Biochemist: The target is a DUF4367 domain-containing protein.

Target sequence: MVRLLNFAGVRIEQGHPTPARSPQPLPSLRSAALDEARRLAHFRIGVPAQLGVPDDVQLADPGPDGAPRVVSLLYRARAVRLDEFDGQLDWAYLKTQPAPDFQWVQIHDGSGMWLPTAHSVTYVDRQGQPHTETARLAGPTLIWTDGMVTYRLEGFSTLDQAISVALSVG

Starting minibinder sequence: SISSKYFMSAKAFRKLFNEFKPLVYKKVKGGSEEEKEALAVVEEMEKIFDDIEENGVEFDEEIQELFFESLTFLWRFITQ

In silico complex, binder last:
């Protein structure tokens, strides 16, 4: 049985990954300059100093005033991705099958989790509605919160590498 | 072997525990054995946190592992 994990704008399915068709983009996805993203967002956009200037910045799911719910920083030809969600990590929506390689982690004063294996990710909006057409396969992922913003980092195969990048977000 | 992969401070575990505790209470409906076990885990963790914070008990690797396992159990209880 595949369990669905819903938290901070995404649903995560553990177990057998769903083969990805060409997933649809997040709602109203568009590229923007980092300066524009900072002017529009109602939260502070973190940039990992270890990775520097992103290759692309994407905004998604804007509210009525144009503020994005999600800001994504893309690096290394999209091989490395940092998603930043306006909102706290909602632990009550995380559902999992036993995952012996799952780990609790700490990033600065914030809590998170390390998902070392491939999993399906689906965007979930502020109303709790999953956008199933956005489902895609993701590799190892570090997820954490600072209490205001939830971060999701993909592209590193080890926890040590992912934590090093996460700690450099400023 | 379990090594330094658990880089969580007692403070970070306390924050997670404080977030999980009300969710455990919300989930408890009757008196099933699993519900009694979840409440016992909450009570035991609270005692250990108090010992660390007030009575000088060292937050060592053994307690870190216990907290990891206990929070994982509570999380599974909350989300099932």
């Amino acid at each position: 049985m595949v369990r669905l994990l819903n938290f901070a704008g995404v649903r995560i399915e553990q177990g057998h990954p769903t083969p990805a068709r060409s997933p649809q983009p997040l709602p109203s996805l568009r590229s923007a300059a980092l300066d524009e993203a900072r002017r529009l967002a109602h939260f502070r956009i973190g940039v990992p100093a270890q990775l520097g200037v992103p290759d692309d910045v994407q905004l998604a799911d804007p509210g009525p005033d144009g503020a994005p719910r999600v800001v994504s920083l893309l690096y290394r030809a999209r091989a490395v991705r940092l998603d930043e969600f306006d909102g706290q990590l909602d632990w009550a929506y995380l559902k999992t099958q036993p995952a012996p390689d799952f780990q609790w982690v700490q990033i600065h004063d914030g809590s998170g989790m390390w998902l070392p294996t491939a999993h399906s990710v689906t965007y979930v909006d502020r109303q709790g509605q999953p956008h199933t057409e956005t489902a895609r396969l993701a590799g190892p992922t570090l997820i954490w919160t600072d209490g205001m913003v939830t971060y999701r980092l993909e592209g590193f195969s080890t926890l040590d590498q992912a934590i090093s990048v996460a700690l450099s977000v400023g | 072997s379990i090594s330094s992969k658990y880089f969580m401070s007692a403070k970070a575990f306390r924050k997670l525990f404080n977030e999980f505790k009300p969710l455990v209470y919300k989930k408890v409906k009757g008196g099933s054995e699993e519900e009694k076990e979840a409440l016992a885990v909450v009570e035991e963790m609270e005692k250990i946190f108090d010992d660390i914070e007030e009575n000088g008990v060292e937050f060592d690797e053994e307690i870190q592992e216990l907290f990891f396992e206990s929070l994982t159990f509570l999380w599974r209880f909350i989300t099932q």

Structural biologist: All structures and binding effects here are computational predictions, not experimental measurements.

Biochemist: Does changing the binder's leucine 23 to tyrosine, phenylalanine 68 to asparagine and tryptophan 75 to phenylalanine leave binding unchanged?

Structural biologist: No, predicted binding rises sharply, and all three carry forward. Phe75 loses tryptophan's hydrogen bond to the target's Leu94 backbone but nestles among Trp91, Leu94, Phe102, Trp104 and Met113, a hydrophobic patch suited to a phenyl ring. Tyr23 keeps leucine's contact with target Ala92, while Asn68 gives up most of its packing. The pose also shifts, and no single substitution can take the credit.

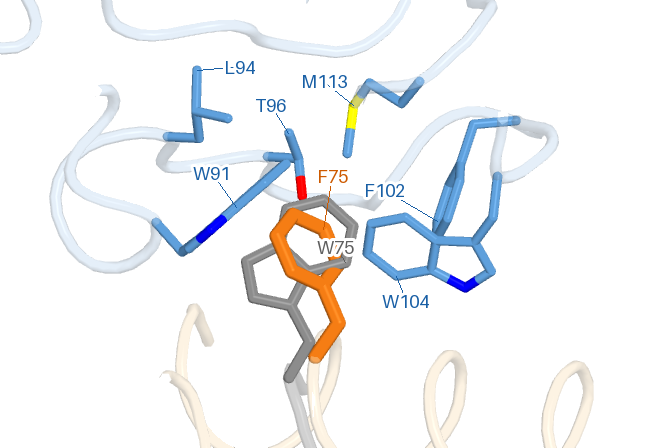
Tryptophan 75 to phenylalanine near target Trp91, Phe102 and Trp104, with the old side chain gray, the new orange and target residues blue. Here and below, any dashes link polar atoms that lie close in one sampled model; the text follows the consensus of the predictions, so the two can differ.

Biochemist: Do glutamate 19 to aspartate and phenylalanine 75 to leucine make a stronger partner than the best design so far?

Structural biologist: No, a weaker one is predicted. The shorter Asp19 loses the hydrogen bond to target Trp91. Leu75 holds only the target's Phe102 and Trp104, suggesting that it underfills the patch.

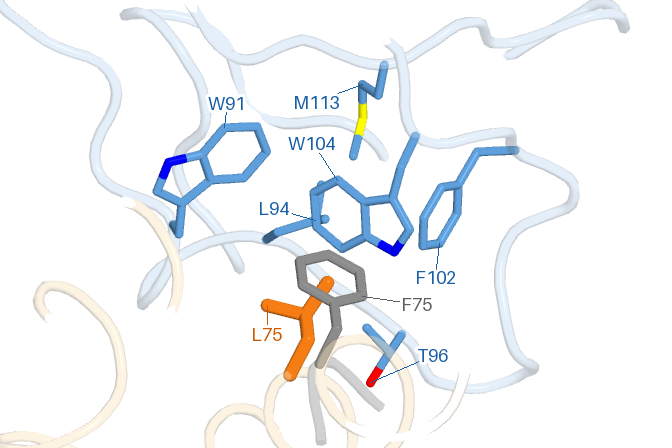
Phenylalanine 75 to leucine near target Phe102 and Trp104.

Biochemist: Do phenylalanine 75 to methionine and glutamine 80 to leucine improve binding?

Structural biologist: No, modelled binding is worse. Flexible Met75 loses the target's Trp91, Leu94 and Met113, so hydrophobicity alone may not replace a ring. Binder position 80 only grazes the target either way.

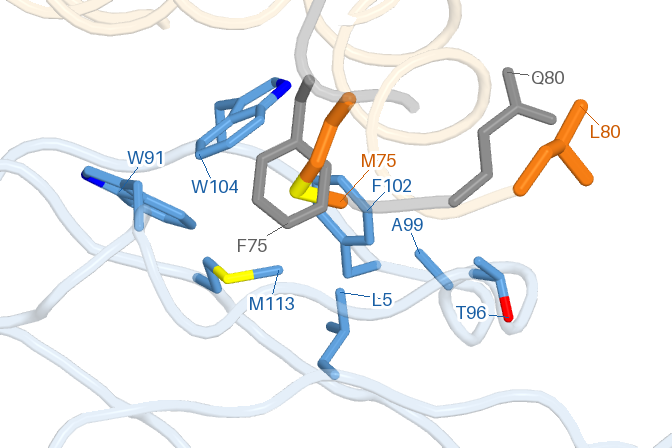
Phenylalanine 75 to methionine and glutamine 80 to leucine near target Thr96, Phe102 and Trp104.

Biochemist: With leucine 71 to tyrosine and phenylalanine 75 to threonine, does the binder retain less affinity?

Structural biologist: Yes, far less is predicted. Both original residues rest against target Trp104. The variant cannot be placed reliably, so crowding by tyrosine and lost packing with threonine are only guesses.

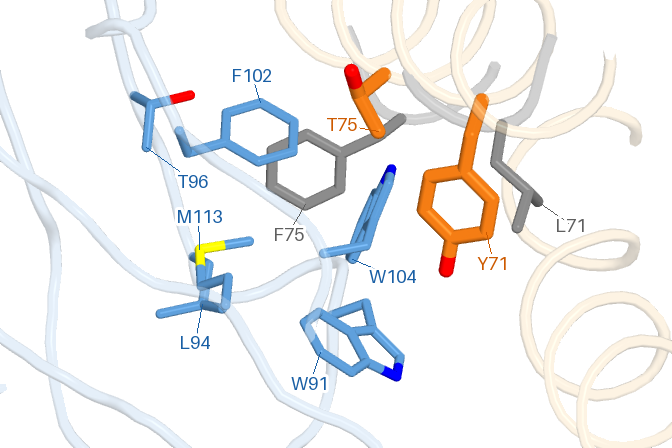
Leucine 71 to tyrosine and phenylalanine 75 to threonine, overlaid on the earlier pose near target Phe102 and Trp104.

Biochemist: Do methionine 8 to tyrosine and arginine 76 to lysine strengthen or weaken the complex?

Structural biologist: They weaken it, by prediction. Tyr8 keeps methionine's packing and adds hydrogen bonds to the target backbone at Val105 and Gly112. Lys76, however, loses arginine's hydrogen bond to the target's Ala99 backbone, which may outweigh those gains.

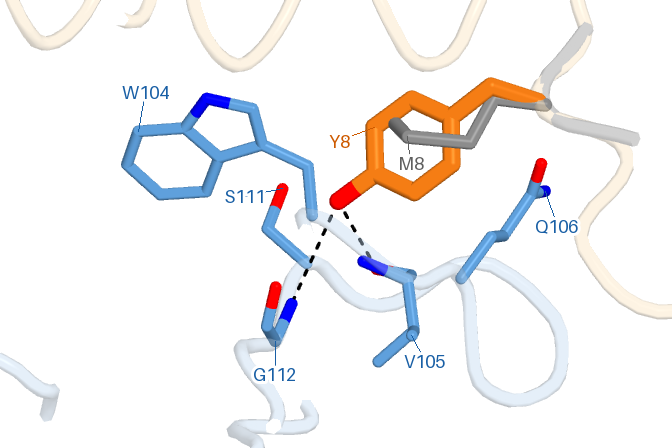
Methionine 8 to tyrosine near target Trp104, Val105 and Gly112.

Biochemist: Do phenylalanine 75 to threonine and threonine 79 to alanine hurt binding?

Structural biologist: Yes, predicted binding suffers badly, and no dependable pose emerges. The binder's Thr79 only skims the target beforehand, so trading the Phe75 ring for a small polar group is the likelier cause.

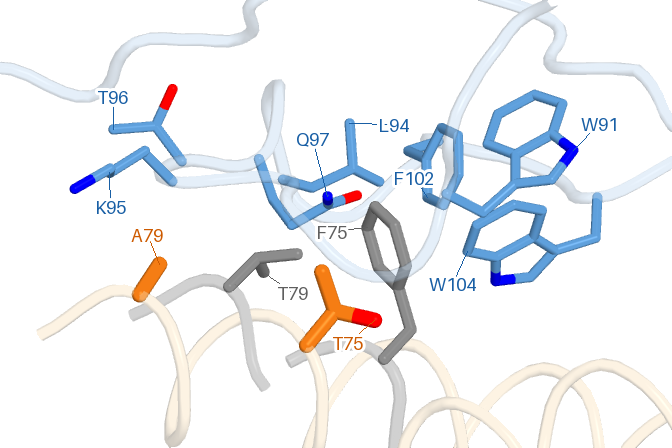
Phenylalanine 75 to threonine and threonine 79 to alanine near target Leu94, Thr96 and Trp104.

Biochemist: Is binding unchanged by methionine 8 to lysine and leucine 16 to phenylalanine?

Structural biologist: No, computed binding falls steeply. Met8 lies along the target strand from Trp104 to Gln106, whereas charged Lys8 hardly reaches it. Phe16 keeps leucine's partners, but the pose shifts and binder Ser9 loses its hydrogen bonds to target Gln106.

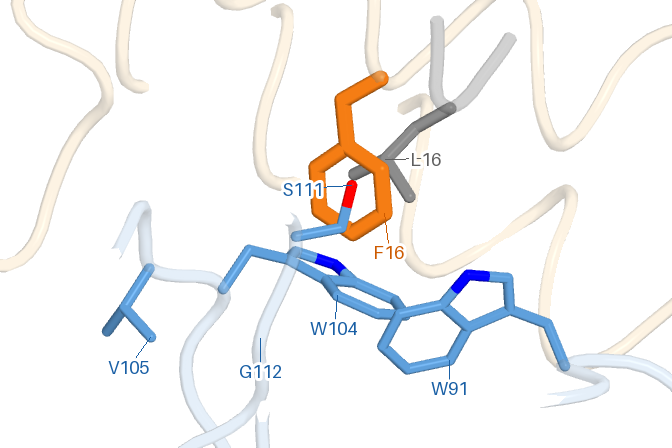
Leucine 16 to phenylalanine near target Trp91, Trp104 and Ser111.

Biochemist: Do serine 9 to tyrosine, leucine 16 to methionine and glutamate 19 to leucine give the target a stronger partner?

Structural biologist: No, a much weaker one is expected. Tyr9 keeps the backbone hydrogen bond to target Gln106 but loses the side-chain one, and nonpolar Leu19 cannot replace glutamate's bond to target Trp91. Met16 retains leucine's contacts, so the polar losses may matter most.

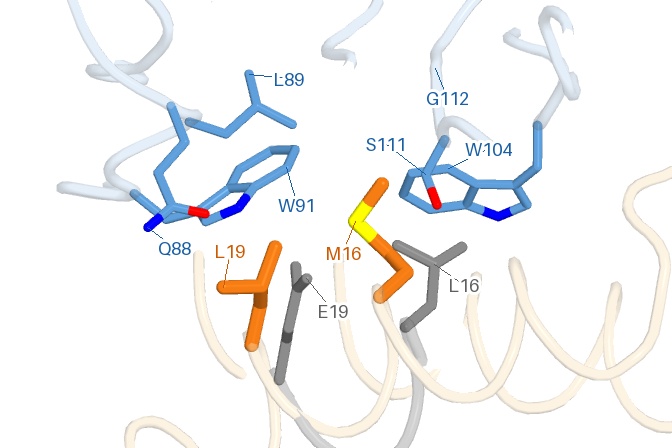
Leucine 16 to methionine and glutamate 19 to leucine near target Trp91 and Trp104.

Biochemist: Does the design bind better with alanine 12 to valine and phenylalanine 13 to tyrosine?

Structural biologist: Yes, predicted binding improves, making this the best design so far. Alanine touches only target Gln106, while the larger Val12 also reaches Asp109 and Ser111, plausibly filling spare room. Binder position 13 has no lasting target contact either way.

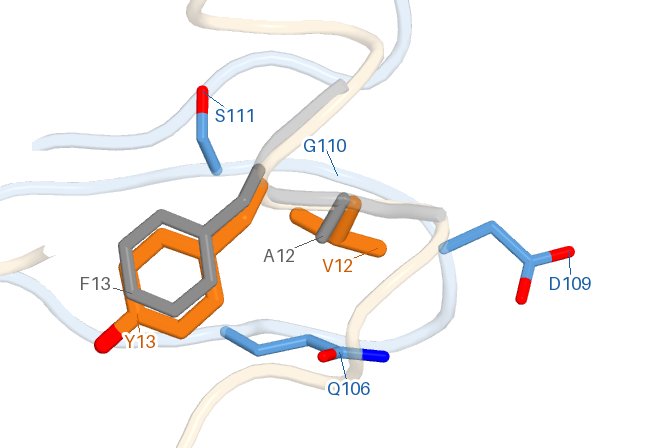
Alanine 12 to valine and phenylalanine 13 to tyrosine, with target Gln106, Asp109 and Ser111.

Biochemist: Do serine 9 to glutamine and glutamate 65 to glutamine leave less affinity?

Structural biologist: No, computed affinity rises, and both are kept. Gln9 preserves the backbone hydrogen bond to target Gln106, and its longer amide side chain adds packing and another bond there. Binder position 65 stays off the interface, though removing its charge could contribute. Elsewhere, binder Arg76 gains a bond to the target's Pro100 backbone.

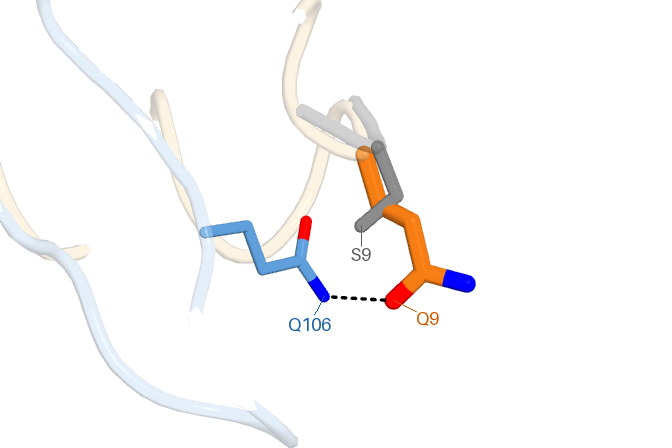
Serine 9 to glutamine beside target Gln106.

Biochemist: Is the complex stronger or weaker with methionine 8 to tyrosine and lysine 15 to histidine?

Structural biologist: Much weaker, in the prediction. Tyr8 loses methionine's contacts with target Trp104 and Ser111, perhaps because a rigid ring adapts less readily. Neither residue at binder position 15 steadily engages the target.

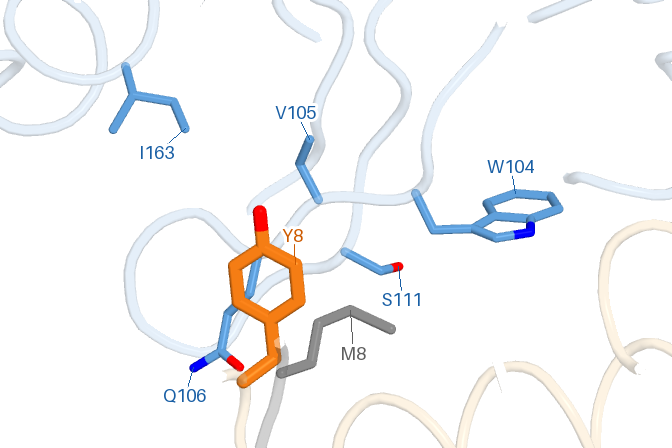
Methionine 8 to tyrosine near target Trp104, Val105 and Ser111.

Biochemist: Does binding suffer from glutamine 9 to histidine and threonine 79 to proline?

Structural biologist: Yes, a large loss is predicted. His9 drops the side-chain hydrogen bond to target Gln106, and Pro79 loses threonine's bond to target Thr96 and packing against Ala92. Proline may also distort the helix end, and the pose shifts.

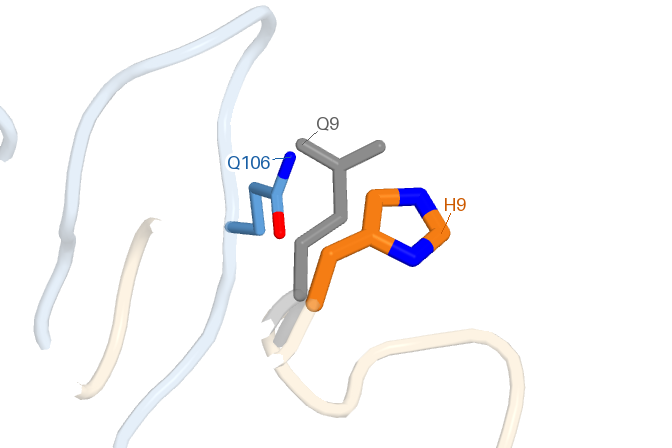
Glutamine 9 to histidine beside target Gln106.

Biochemist: Does binding stay the same with leucine 16 to alanine and glutamine 80 to leucine?

Structural biologist: No, modelled binding goes down. Leu16 spans the target's Trp91, Trp104 and Ser111, while alanine's methyl just brushes Ser111. Binder position 80 is peripheral, so that lost packing probably explains this round.

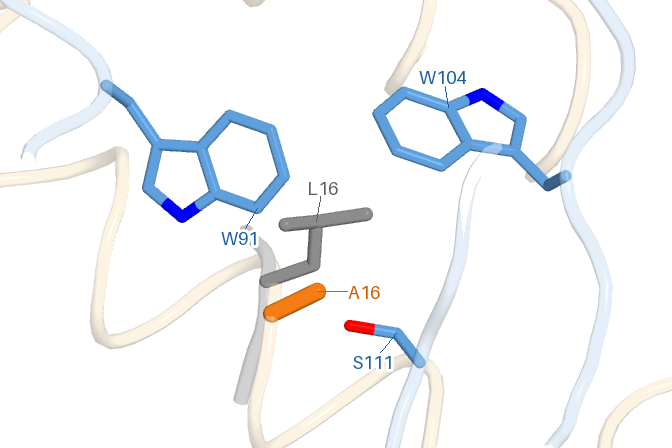
Leucine 16 to alanine near target Trp91, Trp104 and Ser111.

Biochemist: Do glutamate 19 to tyrosine, phenylalanine 20 to tyrosine and phenylalanine 75 to lysine make a stronger partner?

Structural biologist: No, a far weaker one is predicted, with no trustworthy pose to inspect. Both phenylalanines sit against the target's aromatic patch, where burying a hydroxyl or a charge would probably be costly.

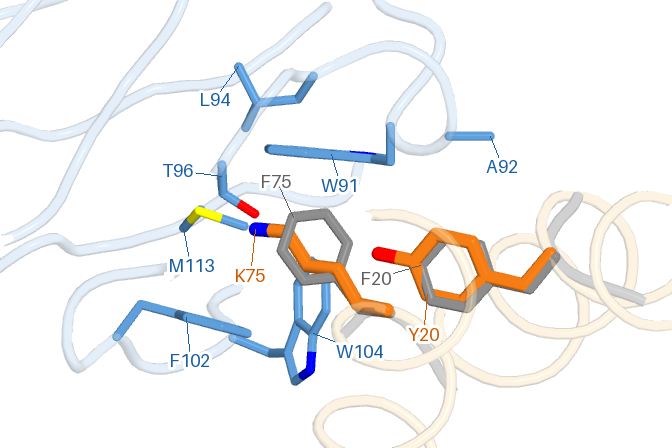
Phenylalanine 20 to tyrosine and phenylalanine 75 to lysine, overlaid on the earlier pose near target Trp91 and Trp104.

Biochemist: Do glutamine 9 to serine and valine 12 to alanine improve binding?

Structural biologist: No, computed binding worsens. Ser9 still hydrogen-bonds to target Gln106 but lacks glutamine's packing, and Ala12 loses target Ser111. The binder still has Tyr13 and Gln65, so this round supports the value of Gln9 and Val12 as a pair.

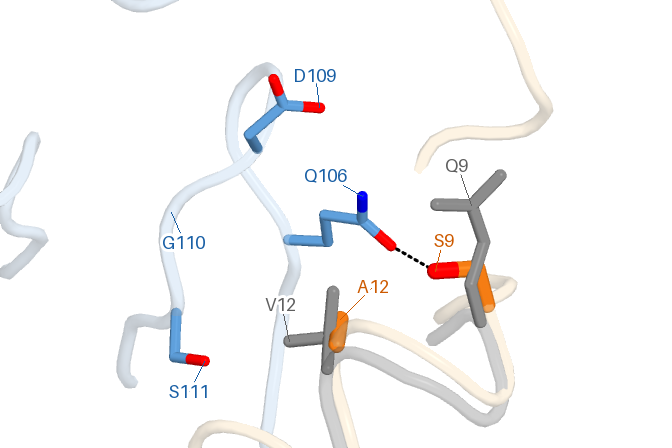
Glutamine 9 to serine and valine 12 to alanine near target Gln106 and Ser111.

Biochemist: Is less affinity retained with methionine 8 to glutamine, glutamate 19 to lysine and tyrosine 23 to isoleucine?

Structural biologist: Yes, far less is expected, and the binder sits differently. Gln8 leaves the target strand, and Ile23 loses tyrosine's contacts with target Asp90, Ala92 and Tyr93. Lys19 removes a like-charge pairing with target Asp90, but bonds to the backbone of Asp109 instead of Trp91.

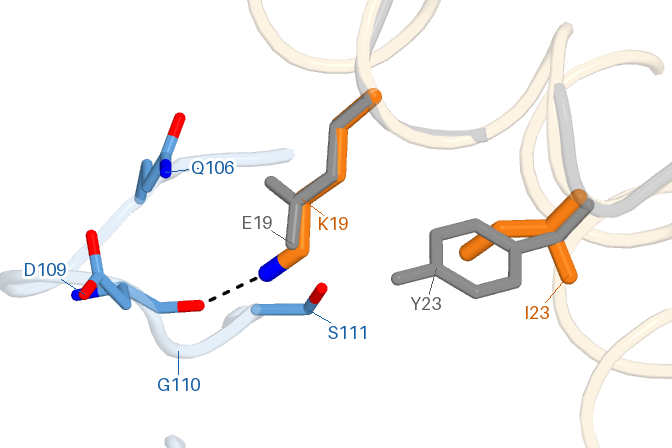
Glutamate 19 to lysine and tyrosine 23 to isoleucine, with target Gln106 and Asp109 and the old binder overlaid on the new pose.

Biochemist: Do methionine 8 to phenylalanine, lysine 11 to arginine and leucine 71 to asparagine strengthen or weaken the complex?

Structural biologist: They greatly weaken the modelled complex. Arg11 turns a glancing contact with target Asp109 into a salt bridge, but polar Asn71 nearly abandons target Trp104, Phe8 loses target Gln106 and Ser111, and the pose shifts. The salt bridge apparently cannot compensate.

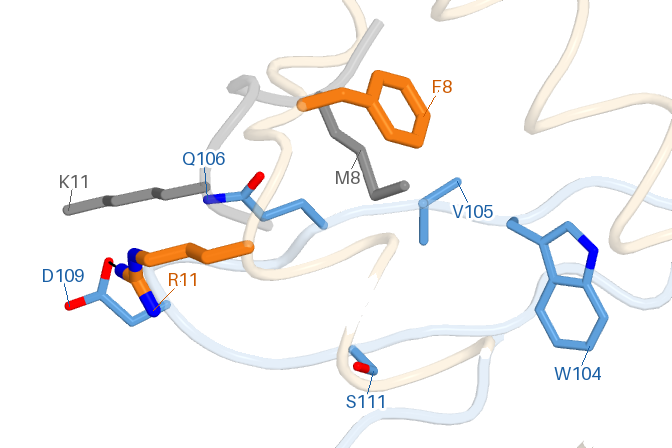
Methionine 8 to phenylalanine and lysine 11 to arginine near target Trp104 and Asp109.

Biochemist: Do leucine 16 to valine, glutamate 19 to proline and phenylalanine 75 to leucine hurt binding?

Structural biologist: Yes, predicted binding drops severely. The placement is too uncertain to read contacts, but two side chains facing target Trp104 shrink, and proline may disrupt the binder's first helix.

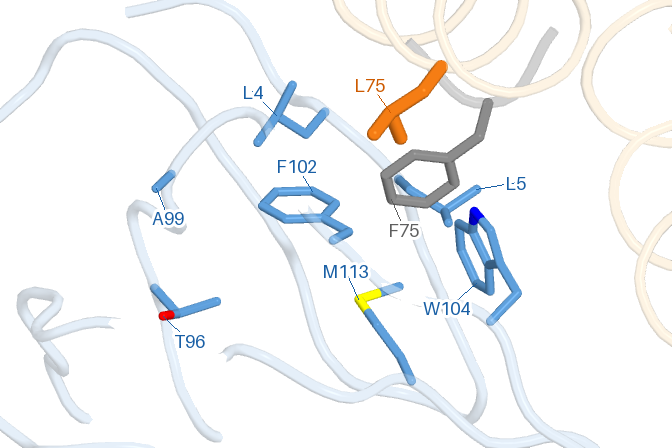
Phenylalanine 75 to leucine near target Phe102, Trp104 and Met113.

Biochemist: Which design is best overall?

Structural biologist: The one from the tenth round, predicted to bind far better than the start. It carries Gln9, Val12, Tyr13, Tyr23, Gln65, Asn68 and Phe75.

Final sequence: SISSKYFMQAKVYRKLFNEFKPYVYKKVKGGSEEEKEALAVVEEMEKIFDDIEENGVEFDEEIQQLFNESLTFLFRFITQ

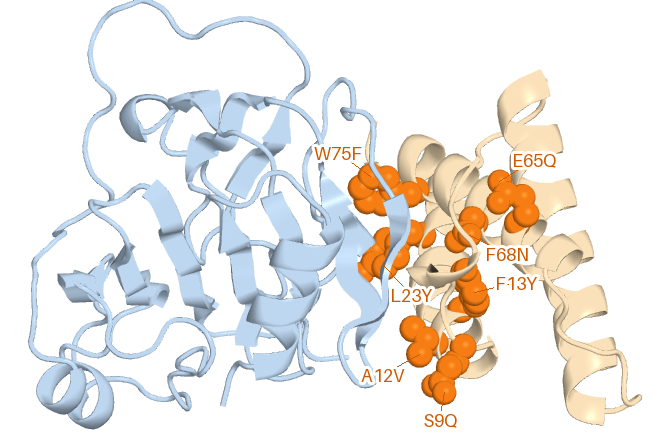
The final complex, with the target pale blue, the binder pale orange and side chains that differ from the start as orange spheres.

Biochemist: What does this target want from a binder?

Structural biologist: The predictions favor hydrophobic cover around the target's Trp104 and Trp91, supplied by the binder's Leu16, Phe20, Leu71 and a phenyl ring at 75. Near target Gln106, they favor flexible Met8, an amide that both packs and hydrogen-bonds at 9, and compact, branched Val12. At the rim, the favored design has hydrogen bonds from its Tyr23 to target Asp90, its Arg76 to the target's Ala99 and Pro100 backbone, and its Thr79 to target Thr96.

They disfavor nonaromatic residues at binder position 75, aromatic or polar replacements for Met8, prolines in the helices, and new polar contacts bought at the expense of packing. Because every round combines substitutions, each single-position preference remains an inference.